The target is an aminopyrimidine aminohydrolase from Lactobacillales: MLFTELAREKSAKYWEMSFEHPFIEGLVTGNLSSDVFRYYLLQDRYYLEHFSKLYLYIAEKTEDKMIREHLKLNAEELKEGEIFIREGFFRDLDITEQEISETAIAPTAYHYVSHMYRQLVDGTVNTAIAGMLPCAWLYHEIGLRLIDRGSSNALYQRWIETYASEEAAAQIEKECAIINQLYQESNESEREKMLEAFVISSKMEYEFWEMSMNLEKW

The starting binder is a nanobody, numbered sequentially rather than by an antibody scheme: QVQLVESGGGLVQAGGSLRLSCAVSGRTAVVKAVGWFRQAPGKEREFVATIRLRDDKTLYADSVKGRFTISRDTAKNMVFLQMNSLKIEDTALYYCAVMFLFPGNASTRPEWYAYWGQGTQVTVSS

Folding the sequences together gives this model.
């Protein structure tokens, strides 16, 4: 059985809870409050900054030249693409530099980032890669589920369009192929840790929507 | 950083042709598509055409479809806009722009384009 099949099976409840989350439905209906969406974007900026760094840190640890170059390209694409799109959201929502600098990072966002960094200390290259996969994959599947309905809110529509793109689909296909090969080459102990990292990240994705809806603070 | 330099603009009679060029330099590995926009005096910037660099998939504004062709030279990081059967209404400042993610039909909207050139003037006379 492929890693991606088994990992999705083991994390299925968290993925379903994300798909059905009030945050996600609120994007489509346009009823998601501006305060919640602003909060989400501010926390997500912190998360994606570290996500970009994690690609580079993993690239430094792998002995596979092809995977190293792939991870370096991913970091560059995330930095130029996702940050550009998010800055557009900040501008359209009048989120200032002062507001960004004054925003405290919520416990859930901090915890999710800490989980991913832990894989570099306590895990392997393969467990770290496995822990990073749910974010991009879940967002793409959310985008696909929502794109046909769309949103009357222009910002929420742009969010949906970002993640439903053919570029996102191509990226996920590539990432799945890489992780399935790494899993096949891994021993039984590492395979179990790869699955665990993926499941924890899947749960943290759901918790991120909860964090946002509740405007979580310390 | 990505830099864009347009060239090939000028004066041409209605019915004539021009070929615009966009030279793309800098961090070109992250560029997913290149588009052309135009802006006539007193009007909003409007979409003309875009090309996805992965597979040369193209999209055209209805007003130029069949008359304009977007293409590229992969070896030189050049994108071209061949403009045939030019009309007075095609008079505008033409900009090339790059995007880091190709959103399909949404690529007609300028907010998806990260970097823009300075533009090249096309003037169509009767």
């Amino acid at each position: 059985m492929l890693f991606t099949e088994l990992a999705r099976e083991k994390s299925a409840k968290y993925w379903e809870m994300s798909f059905e989350h009030p945050f996600i439905e609120g994007l489509v209906t346009g009823n998601l409050s501006s305060d919640v969406f602003r909060y989400y974007l501010l926390q997500d900026r912190y998360y994606l900054e570290h996500f970009s760094k994690l690609y580079l840190y993993i690239a430094e640890k792998t002995e596979d030249k092809m995977i190293r170059e792939h991870l370096k390209l991913n970091a560059e694409e995330l930095k130029e693409g996702e940050i550009f799109i998010r800055e557009g959201f900040f501008r359209d929502l009048d989120i200032t530099e002062q507001e960004i600098s004054e925003t405290a990072i919520a416990p859930t966002a901090y915890h999710y980032v800490s989980h991913m960094y832990r894989q570099l200390v306590d895990g392997t290259v393969n467990t770290a890669i496995a822990g990073m996969l749910p974010c991009a994959w879940l967002y793409h599947e959310i985008g696909l589920r929502l794109i046909d309905r769309g949103s009357s809110n222009a910002l929420y529509q742009r969010w949906i369009e970002t993640y439903a793109s053919e570029e996102a689909a191509a990226q996920i296909e590539k990432e799945c192929a890489i992780i399935n090969q790494l899993y096949q080459e891994s021993n039984e102990s590492e395979r179990e840790k790869m699955l665990e990292a993926f499941v924890i990240s899947s749960k943290m994705e759901y918790e991120f929507w909860e964090m946002s809806m509740n405007l979580e603070k310390w | 950083q990505v830099q864009l330099v347009e060239s090939g603009g000028g004066l041409v009679q209605a019915g004539g042709s021009l070929r615009l060029s966009c030279a793309v330099s800098g961090r070109t590995a992250v560029v997913k598509a290149v588009g052309w926009f135009r802006q006539a005096p007193g009007k909003e910037r409007e979409f003309v055409a875009t090309i996805r660099l992965r597979d040369d998939k193209t999209l055209y504004a209805d007003s130029v479809k069949g008359r304009f062709t977007i293409s590229r030279d992969t070896a030189k990081n050049m994108v071209f806009l061949q403009m045939n059967s030019l009309k007075i209404e095609d008079t505008a400042l033409y900009y090339c722009a790059v995007m880091f993610l190709f959103p399909g039909n949404a690529s007609t909207r300028p907010e998806w384009y990260a970097y823009w050139g300075q533009g090249t003037q096309v003037t169509v006379s009767s």

The site is mostly helical and strongly acidic. One stretch of the target presents Glu76, Glu77 and Glu80 beside Gly81, Phe84 and Ile85, while another runs from Arg158 through Glu161, Thr162 and the loop residue Ser165 to Glu166 and Glu167. The nanobody starts with salt bridges from Arg27 and Lys32 in CDR1, Arg52 and Arg54 in CDR2, and Arg109 in CDR3. Its Val30, Phe100, Leu101, Trp112 and Ala114 supply nonpolar contact.

Every structure and outcome here comes from a computed prediction, not from an experiment. Each design is compared with its parent, the best design up to that point.

What happens when the starting nanobody receives R52H, F100Y, R109Y and E111S? Predicted affinity is far lower. In the parent, Arg52 and Arg109 pair with the target's Glu166 and Glu161, Phe100 rests against target Glu80 and Gly81, and Glu111 makes little contact. Removing two positive charges may be costly on an acidic surface, but the variant has no reliable modelled placement to confirm this.

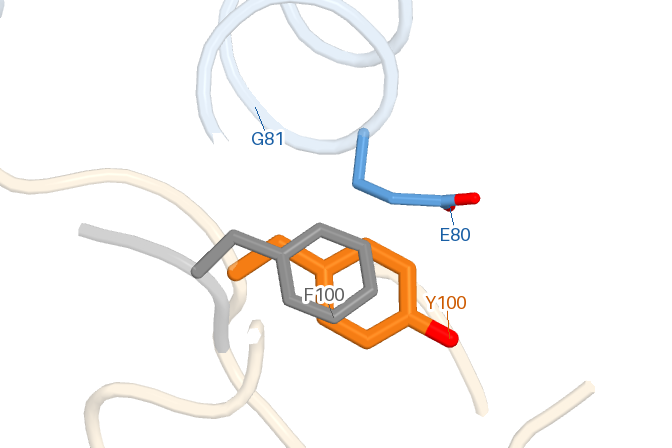
F100Y, laid onto the parent's pose near target Glu80 and Gly81, with the old side chain gray, the new one orange and target residues blue. The close-ups each come from a single predicted structure, whose polar contacts are dashed; some don't hold up in repeat predictions, and the text doesn't count them.

How does the nanobody fare with R54Q, W112N, A114V and Y115L? The set is predicted to impair binding severely, and its placement is uncertain. Glutamine cannot reproduce Arg54's salt bridges to target Glu166 and Glu167, and asparagine offers much less surface than Trp112 lays against target Arg158, Glu161 and Thr162. Either loss could matter, as could the changes near target Phe84 and Glu80.

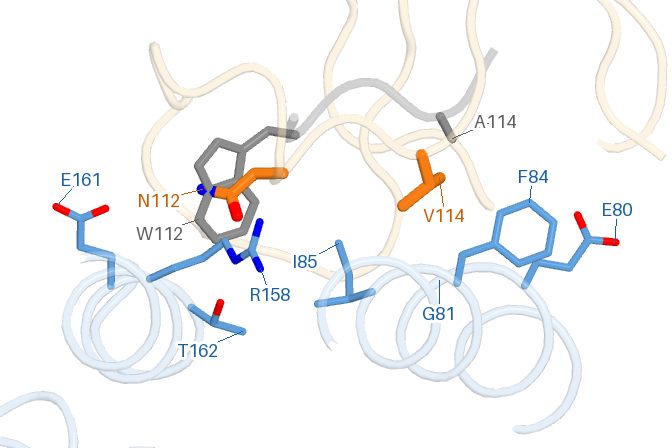
W112N and A114V, with target Phe84, Ile85, Arg158, Glu161 and Thr162.

What do F102L and A114G, both in CDR3, do? They are predicted to improve binding, and this design becomes the parent. Where Phe102 only grazed the target, Leu102 lies against target Glu167 and hydrogen-bonds through its backbone to Ser165. Gly114 gives up most of the contact with target Phe84. Nearby, the binder's Pro103 meets target Glu161, and Gly104 forms a backbone-to-backbone hydrogen bond with it, suggesting that the smaller side chains let the loop settle closer.

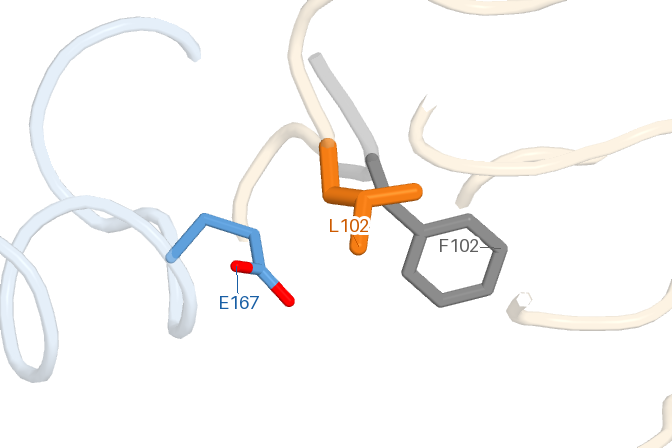
F102L beside target Glu167.

What follows from P103A and Y115F? The pair is computed to be highly unfavorable. Ala103 only brushes target Glu161, which the proline leaned on, and the binder's Gly104 loses its backbone bond to that residue. Position 115 has no lasting target contact either way, so a shift in the loop around 103 is a plausible cause.

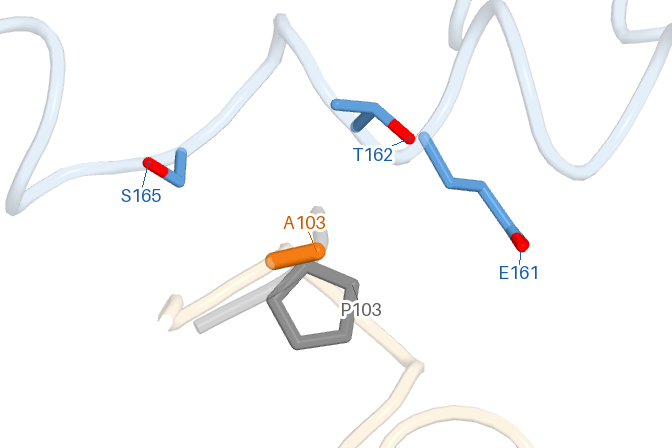
P103A, with target Glu161, Thr162 and Ser165.

And if the same positions take P103N and Y115K? This is predicted to destabilize the complex greatly, leaving no dependable binding geometry. Asparagine replaces the ring that met target Glu161, while lysine replaces a tyrosine that may support the nanobody's own structure. The two effects cannot be separated.

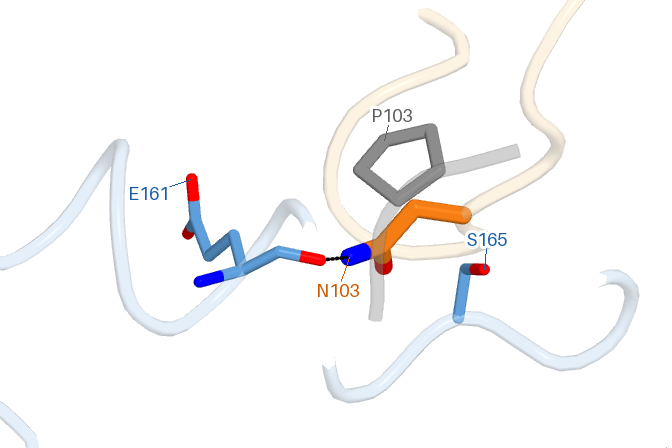
P103N near target Glu161 and Ser165.

How do L102N, N105Y, W112D and G114Y compare with the parent? Predicted affinity drops sharply, and the variant cannot be placed with confidence. In the parent, Leu102 touches target Glu167, Asn105 touches target Ile147, and Gly114 skims target Phe84. Trp112 spans the target's Ile85, Arg158, Glu161 and Thr162, so aspartate there would remove a broad surface and bring negative charge near Glu161.

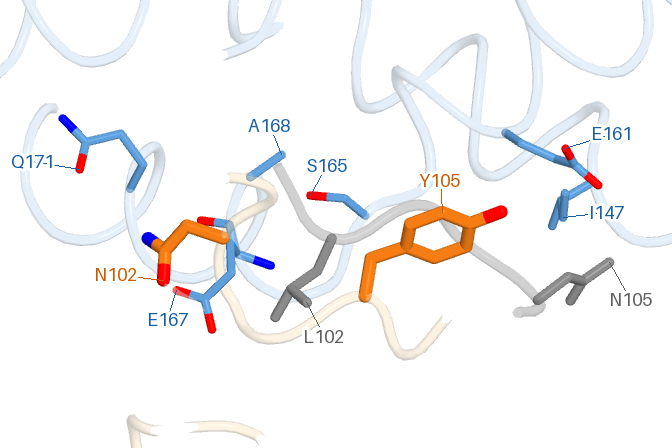
L102N and N105Y, laid onto the parent's pose near target Ile147, Glu161, Ser165 and Glu167.

What is the effect of R52K with G104A? The combination is predicted to be beneficial and is carried forward. Lys52 keeps the salt bridge to target Glu166, although the binder's Arg54 loses its own to that residue. Ala104 retains the backbone bond to target Glu161 and now nestles against Ile147, Glu161 and Ala164. Its methyl group probably fills space that glycine left empty.

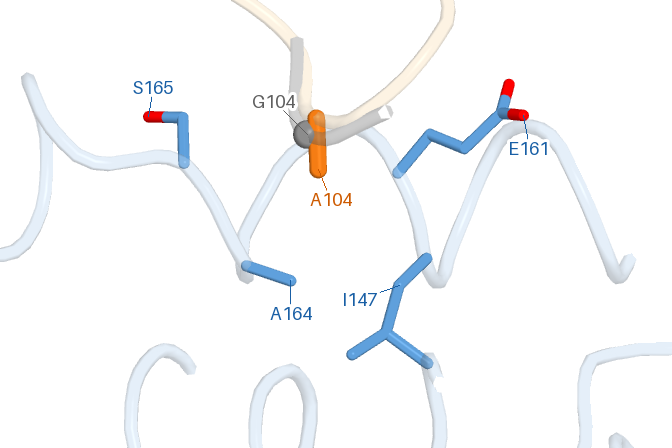
G104A among target Ile147, Glu161, Ala164 and Ser165.

Where do V30T, A106S, T108E and R109G lead? Predicted affinity is higher, giving a new parent. Threonine, shaped much like valine, preserves contact with target Glu76 and Glu77 and adds a hydrogen bond to Glu80. Ser106 scarcely reaches the target, and Glu108 makes no regular contact. Gly109 abandons the salt bridge to target Glu161, which is evidently dispensable in this combination.

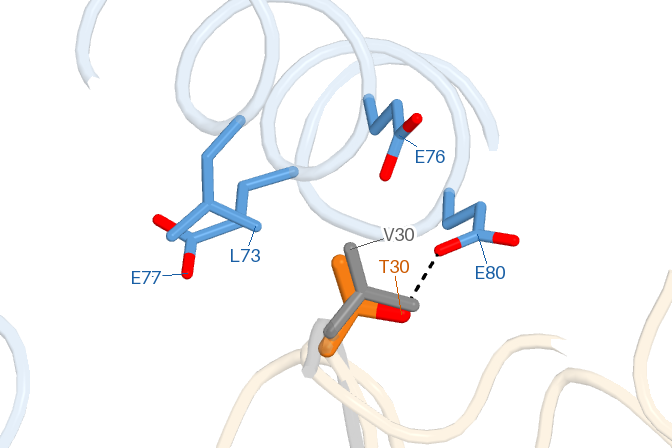
V30T, with target Leu73, Glu76, Glu77 and Glu80.

What comes of T30L, L101S, W112Y and Y113D? They are predicted to be strongly deleterious, with no trustworthy model of the complex. Leucine lacks Thr30's hydroxyl, serine would shrink Leu101's contact with target Gly81, Glu82 and Thr162, and tyrosine is smaller than Trp112. Asp113 also introduces charge near target Phe84. Any of these might contribute.

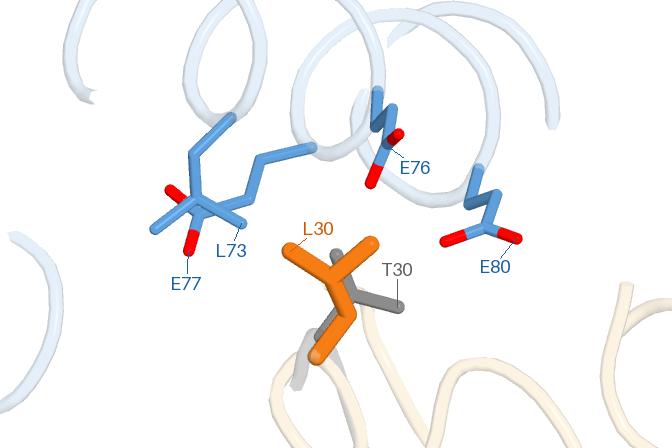
T30L, laid onto the parent's pose near target Leu73, Glu76, Glu77 and Glu80.

How does the interface respond to A104L and E111L? The pair is computed to be unfavorable. Leu104 still reaches target Ile147 and Ala164, but the backbone bond to Glu161 disappears. Leu111 touches target Arg158 as glutamate did, without the complementary charge. The binder's Lys32 and Arg54 gain salt bridges, which apparently do not compensate.

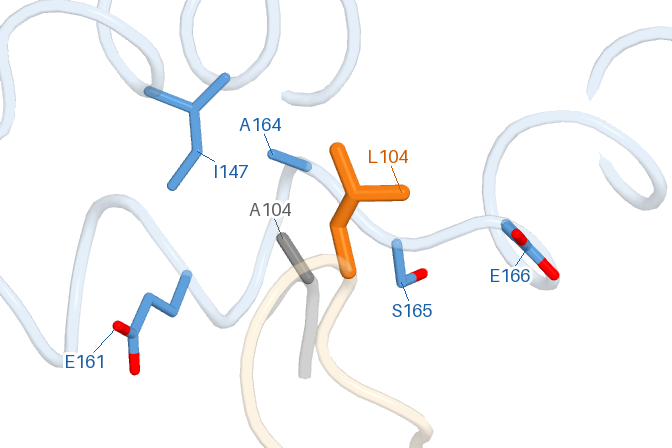
A104L, with target Ile147, Glu161, Ala164 and Ser165.

What about L101E together with P103A? These substitutions are predicted to impair binding greatly, and no convincing arrangement emerges. Glu101 would place a negative charge where leucine sat against target Gly81, Glu82 and Thr162, probably a poor match. However, P103A also appeared in an earlier unfavorable design, so the cause remains ambiguous.

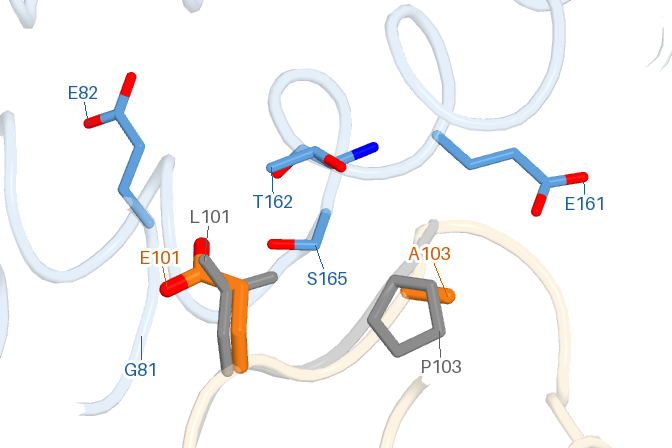
L101E and P103A near target Gly81, Glu82, Glu161 and Thr162.

What changes with L101H and G114F? Predicted affinity is much lower. His101 touches target Ile85 and hydrogen-bonds to the backbone of Thr162, but leaves Gly81 and Glu82. Phe114 gains contact with target Glu80 and Phe84, while the binder's Thr30 loses Glu76 on the target. The new rings may displace the nanobody from a better fit.

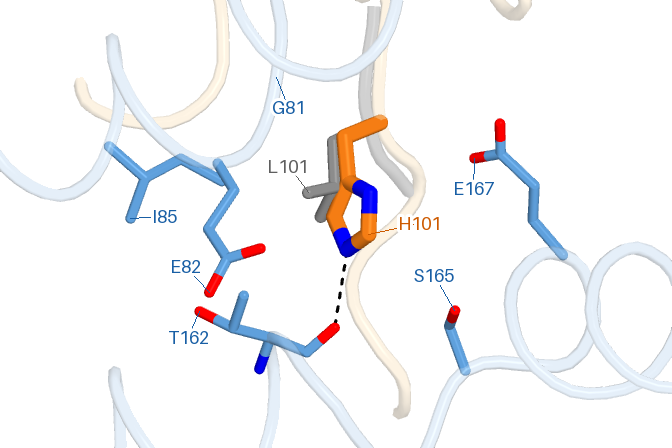
L101H, with target Gly81, Glu82, Ile85 and Thr162.

How do P103G and A104Y turn out? They are predicted to be neutral, so the parent stays. Gly103 makes only faint contact, but Tyr104 keeps alanine's contacts with target Ile147, Glu161 and Ala164, including the backbone bond. Proline is thus replaceable here, and position 104 can hold a large residue. That bond, missing in the unfavorable Ala103 and Leu104 models, may matter more than size.

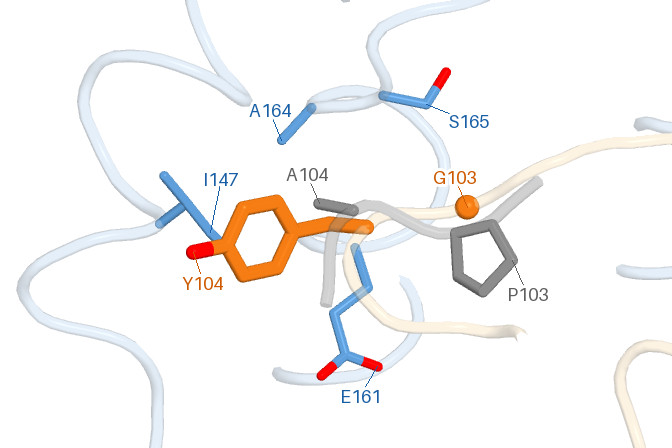
P103G and A104Y, with target Ile147, Glu161, Ala164 and Ser165.

What results from T30Y, L101Y, P103Q and S106H? The set is predicted to destabilize the complex severely, and its position on the target is unresolved. All four side chains grow. The tyrosines may crowd the places Thr30 and Leu101 occupied, beside target Glu77 and Gly81 respectively, while the other two substitutions alter the loop facing target Glu161.

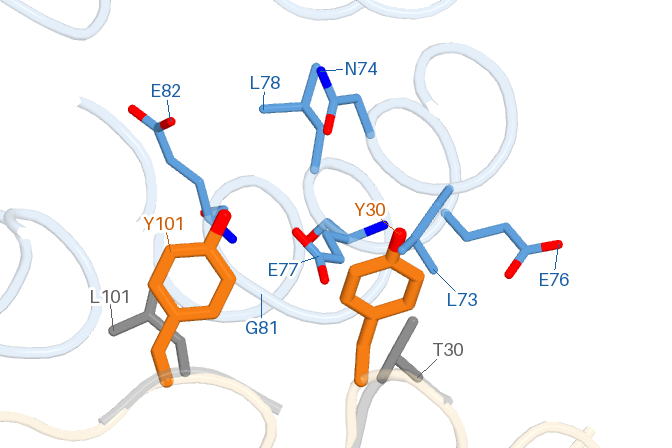
T30Y and L101Y, laid onto the parent's pose near target Glu76, Glu77, Gly81 and Glu82.

What do A29Y and F100H bring? Predicted affinity is about the same, and neither is kept. Tyr29 makes fuller contact with target Leu73, and His100 lies against target Glu80 as phenylalanine did. The hydrogen bond to Glu80 passes from the binder's Thr30 to its Tyr115, so gains and losses may cancel.

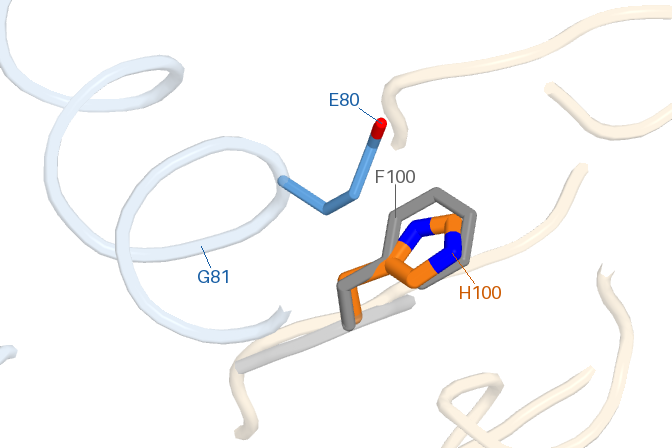
F100H beside target Glu80 and Gly81.

What happens with S107L and P110E in CDR3? They are computed to be favorable and are carried forward. Neither position holds a steady target contact before or after, and the binder's Asn105 loses touch with target Ile147. The contacts do not explain the gain, though an effect on loop shape is possible.

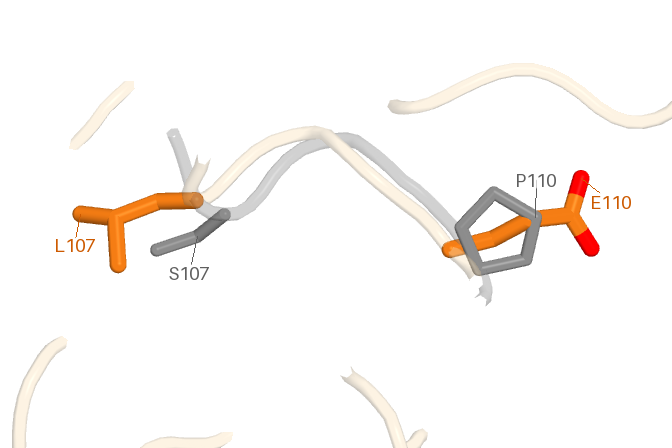
S107L and P110E, with no target residue close enough to be drawn.

How do T30L, R54N, F100W and L102F fare? They are predicted to be highly deleterious. Leu30 touches the same target glutamates but cannot supply threonine's hydrogen bond to Glu80, and Asn54 loses arginine's faint contact. Trp100 stays against target Glu80, and Phe102 keeps leucine's contacts and adds a backbone bond to target Glu167. The binder's Pro103 leaves target Glu161, hinting that the larger rings shift the loop.

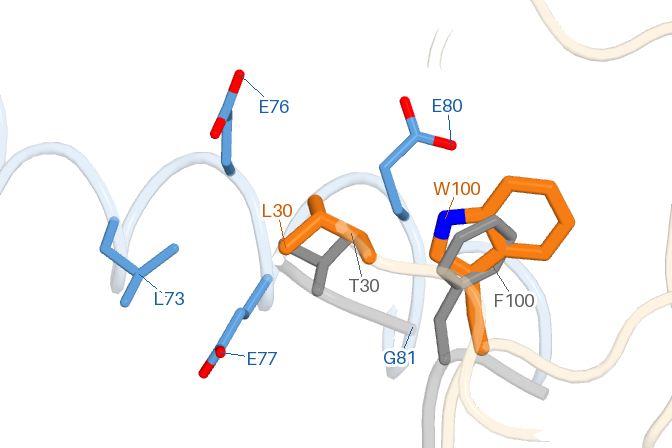
T30L and F100W, with target Glu76, Glu77, Glu80 and Gly81.

The best design overall carries V30T, R52K, F102L, G104A, A106S, S107L, T108E, R109G, P110E and A114G. Its interface is modelled confidently, and its predicted affinity is far higher than the starting nanobody's.

Its sequence is: QVQLVESGGGLVQAGGSLRLSCAVSGRTATVKAVGWFRQAPGKEREFVATIKLRDDKTLYADSVKGRFTISRDTAKNMVFLQMNSLKIEDTALYYCAVMFLLPANSLEGEEWYGYWGQGTQVTVSS

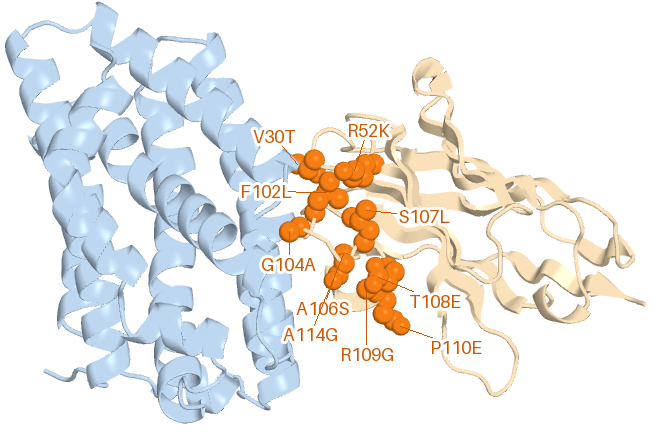
The whole final complex, with the target pale blue, the binder pale orange and the side chains that differ from the start as orange spheres.

For this target, the predictions favor a CDR3 whose backbone hydrogen-bonds to target Glu161 through positions 104 to 106, and to target Ser165 through position 102. Around those bonds they favor leucines at binder positions 101 and 102, proline at 103, alanine at 104, a ring such as phenylalanine at 100, and Trp112 spanning the target's Ile85, Arg158, Glu161 and Thr162. In CDR1, Arg27 and Lys32 offer positive charge to target Glu76 and Glu77, and Thr30 offers a hydroxyl to Glu80.

The predictions discourage polar or aromatic replacements for Leu101, smaller residues at 112, bulk at 30 or 114, and substitutions that break the backbone bond from 104, even when salt bridges appear elsewhere. Because substitutions always came in groups, these preferences are inferences from combinations, and none is established for a single residue.